# A minibinder against a Catenibacterium DUF1828 protein

The target is a DUF1828 domain-containing protein from Catenibacterium.

Target sequence: MLNYQKLLMPYKNFKGEHMIVYAFVHNRSYKLSDQASTITNLIDTYQLDADKKEKISAICYMHDARIRQNEIVMNIDDDELYIKLNEFGKMLVEIENIFTQESAYSQ

Starting binder sequence: GVTEEEAEKYVIKANTLILKLWTKVNKLEEGPSEEVKKEIEEVREGIKELIEILKSEKDSSLDPIIKVLELINEDPKENFGKDFFN

Predicted structure:
Amino acid sequence: MLNYQKLLMPYKNFKGEHMIVYAFVHNRSYKLSDQASTITNLIDTYQLDADKKEKISAICYMHDARIRQNEIVMNIDDDELYIKLNEFGKMLVEIENIFTQESAYSQ
Amino acid sequence: GVTEEEAEKYVIKANTLILKLWTKVNKLEEGPSEEVKKEIEEVREGIKELIEILKSEKDSSLDPIIKVLELINEDPKENFGKDFFN
């Protein structure tokens, strides 16, 4: 049984590296996960205040994703997996944009 | 060469085929199915066609995704889950 697949996304993170998303299989369903890389990388560089936490949660909620200990996950029925993969990657870009673009507009 | 937008579309198409193959291989391991075997062959043909298209662009920026597609299509069970990005 192949338990996961690592996927190189067409999107780059704020460090200029290709985003990596992991697909897992569990009991006839699938999970997409960033393995906590997005939030972990952001808090190494930026300040995470209550306003930014709320914005991250709102973006995740809009995409039916969840956060657990900095890990961002989306649970997927098997016939939606490849449709949802690209949405998941774009969601991670939206989350990073809270920090990278808001610094230009924080005044 | 290809634009960043063209490269993005190619990567999205490649990831779609990789996941289709991955899910069908996993389904086959749950039990034998001639229908699933046929679907796997169809996806593998699609991967071959995409590899030819990517190579025809003659753009080295596509080399990483070409390499992933070739390895996964050559031996799916052996190569899924491996880190091809180093």

All structures and binding outcomes described here are computed predictions, not laboratory measurements.

## The first helix and the C-terminal loop

The binder variant Asn26Leu + Phe85Tyr has higher predicted affinity than the start. Position 26 trades a hydrogen bond to the backbone of target Leu2 for nonpolar contact with target Leu2 and Val25. In the binder's loop, ring 85 moves from target Leu7 and Leu8 to Lys6 and Leu8. Either substitution could supply the gain. Both pass into the parent, the best design so far, from which each variant is made and against which it is judged.

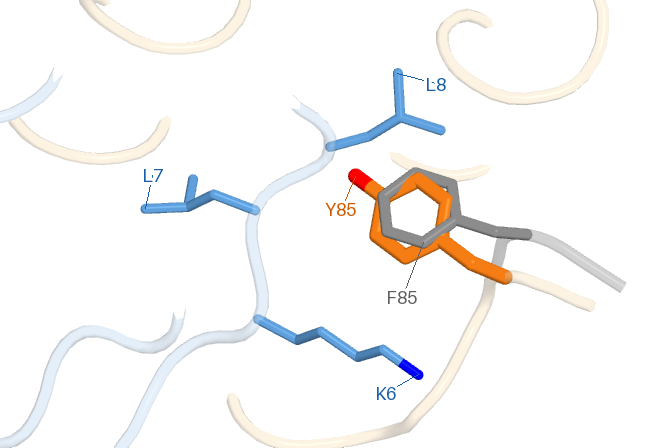
Phe85Tyr beside target Lys6, Leu7 and Leu8, with the old side chain gray, the new one orange and target residues blue. In every panel, a dashed line is a polar contact in that particular model; the discussion ignores those that don't recur across predictions.

Trp22His + Phe80His is predicted to be damaging. Binder Trp22 spreads across a patch that includes target Tyr4, Ala23, Val25, Tyr30 and Leu81, whereas histidine reaches only Tyr4. Binder His80 rests on target Met1, giving up phenylalanine's contacts with Leu2 and Gln5, and the binder shifts. The smaller, more polar rings probably cover this surface less well.

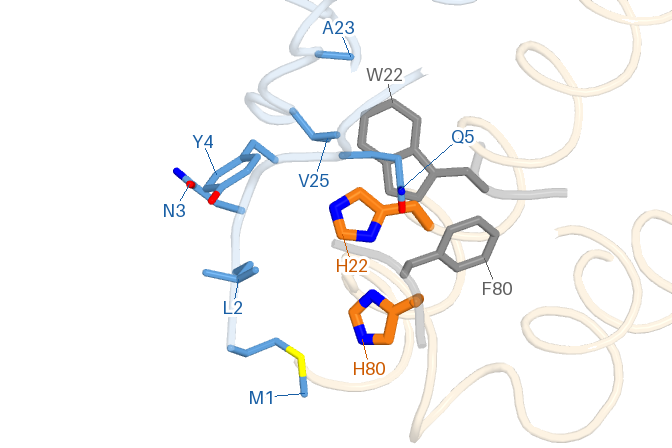
Trp22His + Phe80His with target Met1 through Gln5, Ala23 and Val25.

With Leu19Phe, predicted affinity is much lower. Binder Leu19 nestles among target Leu7, Leu81, Tyr82 and Leu85, but with phenylalanine the binder cannot be placed reliably. Both side chains are hydrophobic, which suggests that the rigid ring has the wrong size or shape.

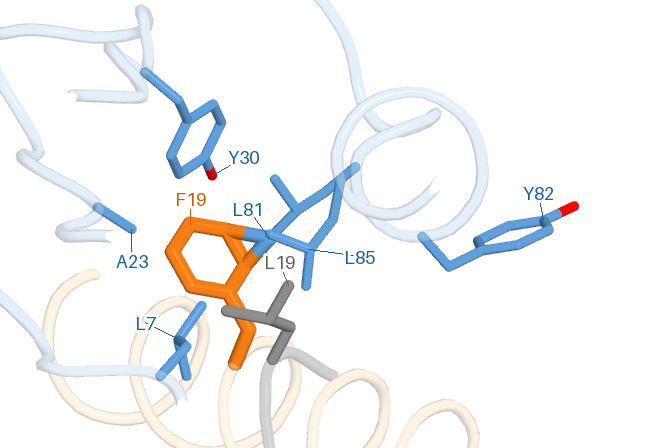
Leu19Phe among target Leu7, Tyr30, Leu81, Tyr82 and Leu85.

## Around target Pro10

Glu8Val + Ile72Gln + Asp83Asn lowers predicted affinity. Binder Val8 keeps contact with target Pro10 and adds Tyr11, while Gln72, in the binder's third helix, gains hydrogen bonds to the backbone of target Lys6 and Leu8. The neutral amide at 83, however, forfeits the salt bridge to target Lys6, and the binder repositions. These changes may outweigh the added contacts.

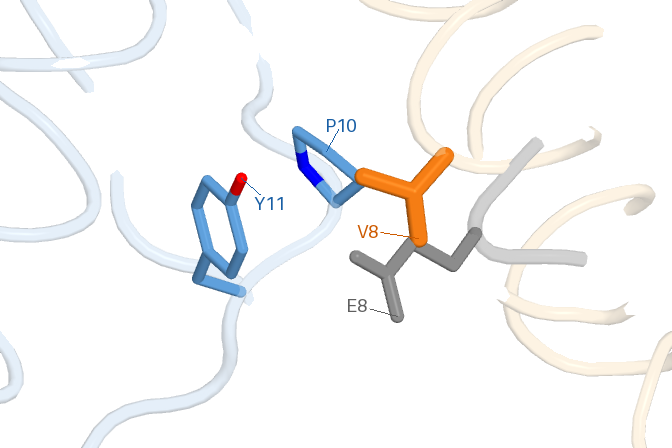
Glu8Val beside target Pro10 and Tyr11.

Ile12Tyr + Asn15Leu + Glu29Trp is predicted to be severely damaging, and no dependable complex emerges. In the parent, binder Ile12 touches target Pro10 and Asn86, Asn15 hydrogen-bonds to the backbone of target Leu8, and Glu29 meets target Leu2. Leucine's side chain cannot make that bond, and the aromatics add bulk, but these possible causes cannot be separated.

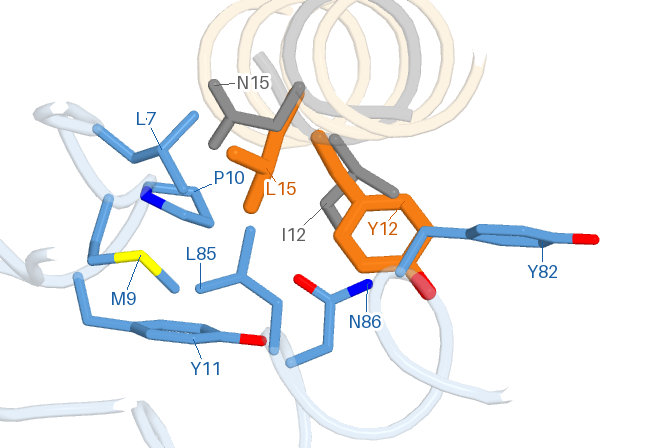
Asn15Leu + Ile12Tyr laid onto the parent's pose, near target Leu7, Pro10, Leu85 and Asn86.

Ala7Tyr raises predicted affinity and is carried forward. Alanine makes no lasting contact, whereas tyrosine reaches target Pro10 and His18 and hydrogen-bonds to the histidine. Binder Glu8 also gains a hydrogen bond to target Tyr11. Aromatic rings pair well with proline, so the gain plausibly comes from extending the interface at its edge.

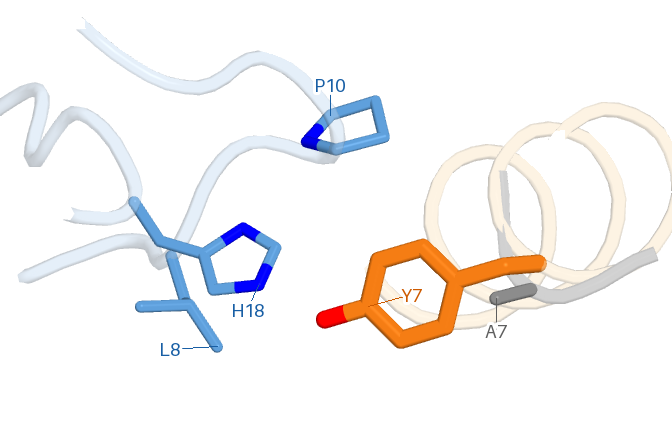
Ala7Tyr with target Leu8, Pro10 and His18.

## Along the binding face of the first helix

Trp22Leu is predicted to be tolerated, with essentially no change, and the parent keeps its tryptophan. Leucine retains only target Tyr4 and Val25 from the broad patch and loses the hydrogen bond to the backbone of target Leu2. New contacts from binder Ile12 to target Pro10, Tyr82 and Leu85 may compensate. A residue with extensive contacts can still be replaceable.

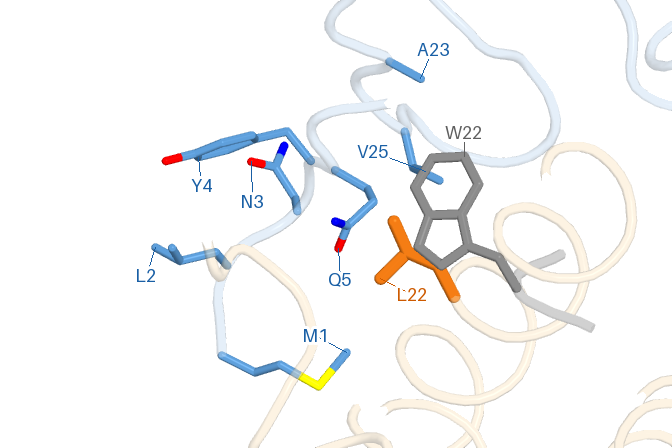
Trp22Leu with target Leu2, Tyr4, Gln5, Ala23 and Val25.

Val11Ser leaves predicted affinity about the same and is not adopted. Serine touches target Pro10 as valine does, suggesting that this contact does not require a branched hydrophobic side chain.

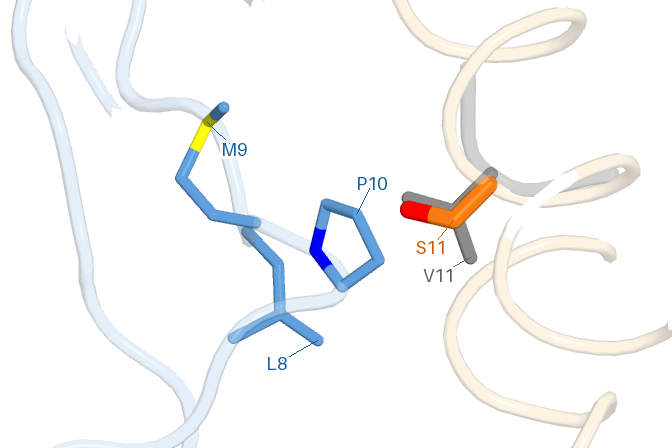
Val11Ser beside target Leu8, Met9 and Pro10.

For Trp22Tyr + Asp83Leu, predicted affinity is lower. Binder Tyr22 hydrogen-bonds to the backbone of target Leu2 and Tyr4 and still touches Tyr4 and Val25, although the binder shifts. Leucine at 83 merely grazes target Lys6. Since position 22 can accept a smaller residue, the missing salt bridge is a reasonable suspect, but tyrosine may also contribute.

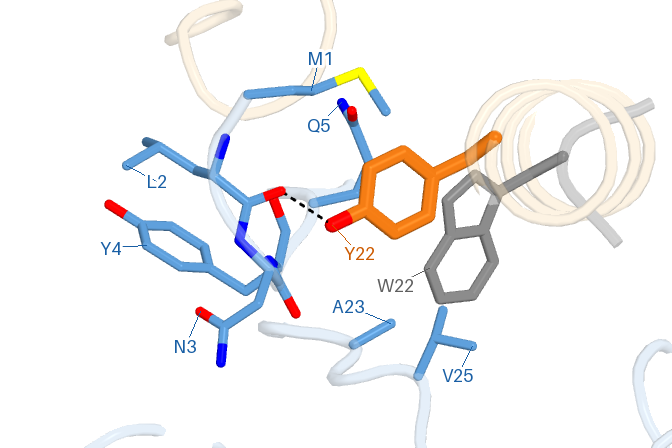
Trp22Tyr with target Leu2, Asn3, Tyr4 and Val25.

## The target's N-terminal segment and its neighbours

Ile18Thr + Lys20Val + Tyr85Trp is predicted to be strongly damaging. Position 18 loses its packing against target Gln5, while valine at 20 preserves contact with target Tyr82. Binder Trp85 finds no stable partner where tyrosine lies against target Lys6 and Leu8, and the loop loses backbone hydrogen bonds to target Met1 and Tyr4. Both helix and loop appear to loosen their hold on this segment.

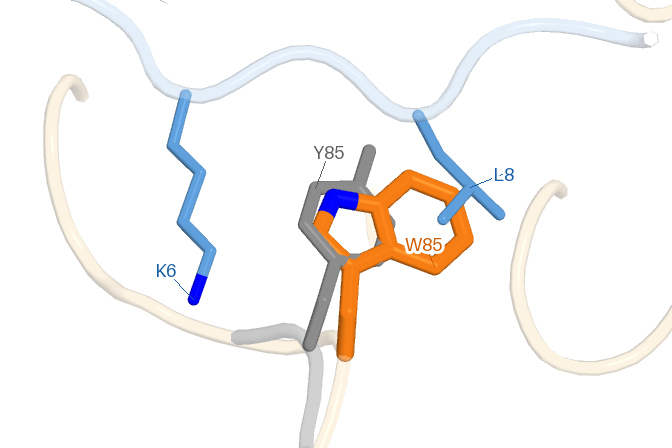
Tyr85Trp beside target Lys6 and Leu8.

Val11Gly + Glu30Tyr + Phe80Asp gives lower predicted affinity. Glycine scarcely reaches target Pro10 and generally destabilizes helices. Tyrosine at 30 removes a salt bridge to target Arg28, and aspartate at 80 gives up most of the packing against target Leu2 and Gln5. The binder shifts, and any of these losses could contribute.

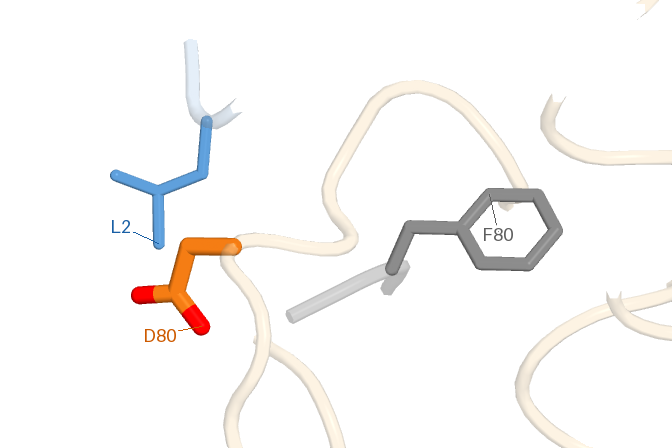
Phe80Asp near target Leu2, with the parent laid onto the variant's pose.

With Asn15Arg + Leu19Val + Gly81His, predicted affinity is far lower. No reliable bound arrangement is found, so only the parent's contacts offer clues. Arginine replaces the compact amide bonded to the backbone of target Leu8, and valine shortens the reach toward target Leu7, Leu81 and Leu85. Histidine adds bulk where the binder backbone hydrogen-bonds to target Met1, Tyr4 and Gln5.

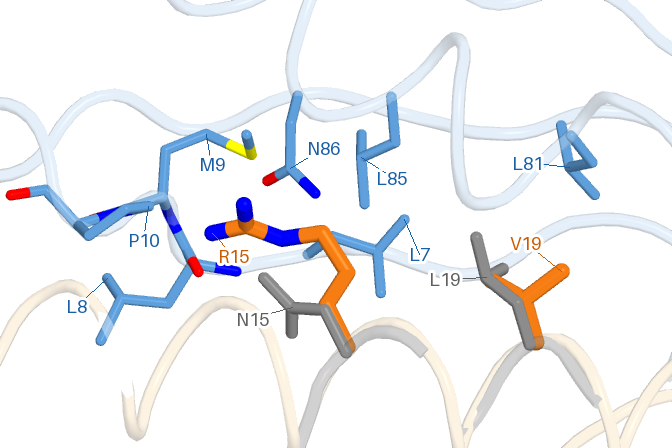
Asn15Arg + Leu19Val laid onto the parent's pose, near target Leu7, Leu8, Leu81 and Leu85.

## Around target Val25 and Tyr30

Trp22Leu + Thr23Arg + Phe80Leu is predicted to be highly advantageous and becomes the parent. Where threonine touches only target Tyr30, binder Arg23 lies along target Val25 and Tyr30 and forms a salt bridge with Asp78. Binder Leu22 keeps target Tyr4 and Val25, while Leu80 only brushes target Gln5. The binder resettles, bringing its Ile12 against target Pro10, Tyr82 and Leu85.

Arginine suits this site chemically, with a long aliphatic stem for the nonpolar surface and a charged tip for the carboxylate. Because Trp22Leu alone is neutral, Arg23 is an attractive explanation, though its effect cannot be separated from Phe80Leu or from the combination.

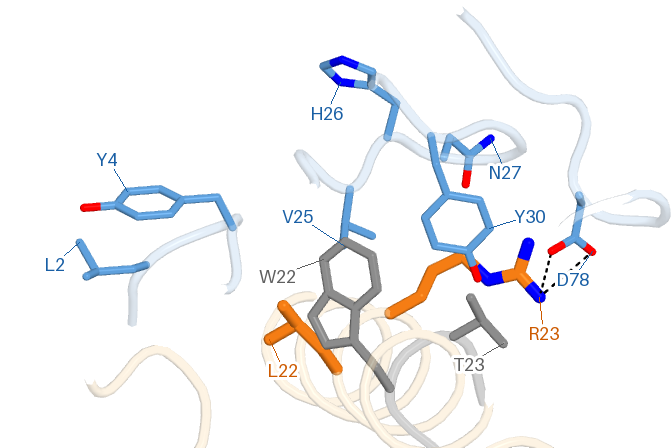
Trp22Leu + Thr23Arg with target Tyr4, Val25, Tyr30 and Asp78.

## The binder loop at target Gln5 and Lys6

Lys20Ala + Asp83Arg sharply lowers predicted affinity. Position 20 makes only glancing contact before and after. Arginine at 83 makes a backbone hydrogen bond with target Gln5, but the salt bridge to target Lys6 is gone. Placing like charges together is the likelier cause, although it is not tested alone.

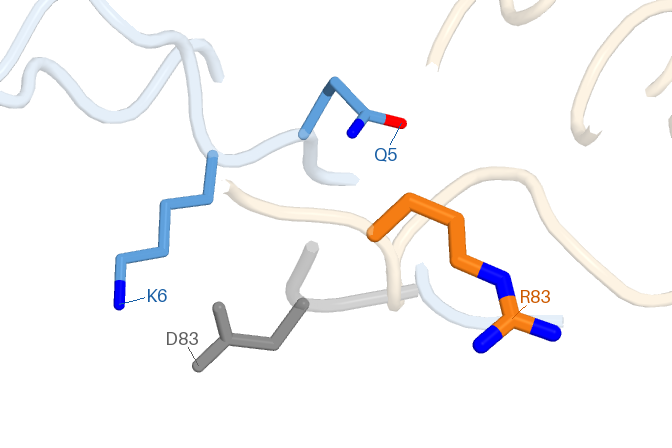
Asp83Arg beside target Gln5 and Lys6.

Leu80Gln is predicted to be damaging. Glutamine actually makes more contact than leucine, touching target Leu2 and hydrogen-bonding to its backbone. Elsewhere, however, binder Leu22 leaves target Tyr4 and Val25 for Gln5, and binder Leu26 loses target Asn3. The new polar contact may come at the expense of helix packing, despite some gains at binder Leu19.

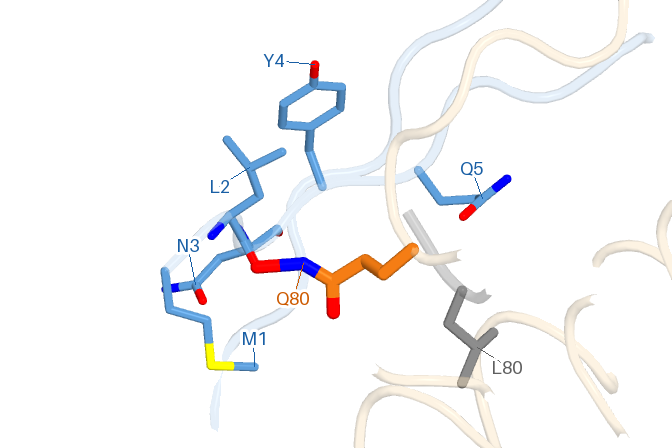
Leu80Gln with target Met1 through Gln5.

Predicted affinity for Lys13Phe + Asp83Gly is lower than the parent's. Phenylalanine settles against target Tyr82, which lysine hardly reaches, and binder Arg23 gains hydrogen bonds to the backbone of target His26 and Ser29. Glycine removes the salt bridge to target Lys6 and may make the loop more flexible, which could cancel those gains and more.

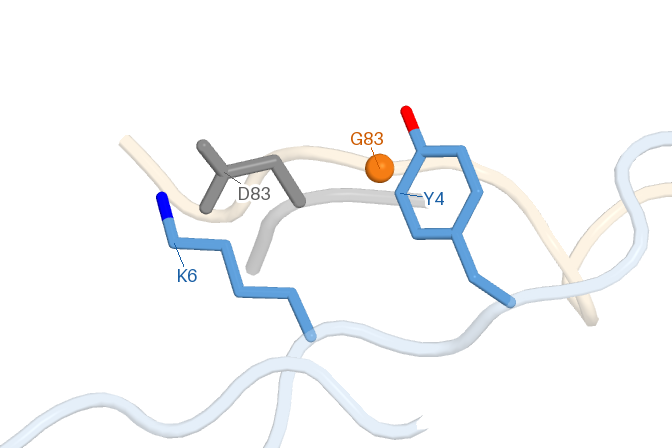
Asp83Gly near target Tyr4 and Lys6, with the parent laid onto the variant's pose.

## The interface as a whole

The best design in the series carries Ala7Tyr + Trp22Leu + Thr23Arg + Asn26Leu + Phe80Leu + Phe85Tyr. Its predicted affinity is much higher than that of the start, and its interface is modelled with confidence.

Final binder sequence: GVTEEEYEKYVIKANTLILKLLRKVLKLEEGPSEEVKKEIEEVREGIKELIEILKSEKDSSLDPIIKVLELINEDPKENLGKDFYN

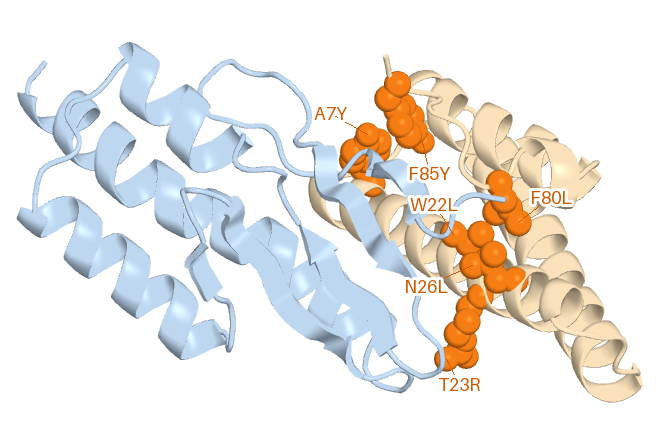
The final complex, with the target pale blue, the binder pale orange and side chains that differ from the start as orange spheres.

The predictions favor a helix with well-fitted nonpolar side chains at its centre. Binder Leu19 faces target Leu7 and Leu81, Ile12 lies between target Pro10 and Leu85, and leucines at 22 and 26 cover target Val25. Polar interactions accompany this packing: binder Asn15 bonds to the backbone of target Leu8, and Arg23 pairs with target Asp78. Tyrosine at 7, against target Pro10 and His18, is the one gain traced to a single substitution. Position 11 accepts valine or serine, and position 22 tryptophan or leucine.

In the binder loop, the favored pattern is a nonpolar residue at 80, glycine at 81 with its backbone against target Gln5, aspartate at 83 for target Lys6, and tyrosine at 85 over target Leu7 and Leu8. Every variant lacking Asp83 has lower predicted affinity, though each carries other substitutions too.

The predictions argue most directly against phenylalanine at binder position 19 and glutamine at 80. With less certainty, because the evidence comes from combined substitutions, they also discourage histidine or aspartate at 80, tryptophan at 85, replacing Asn15, and removing or reversing the negative charge at 83.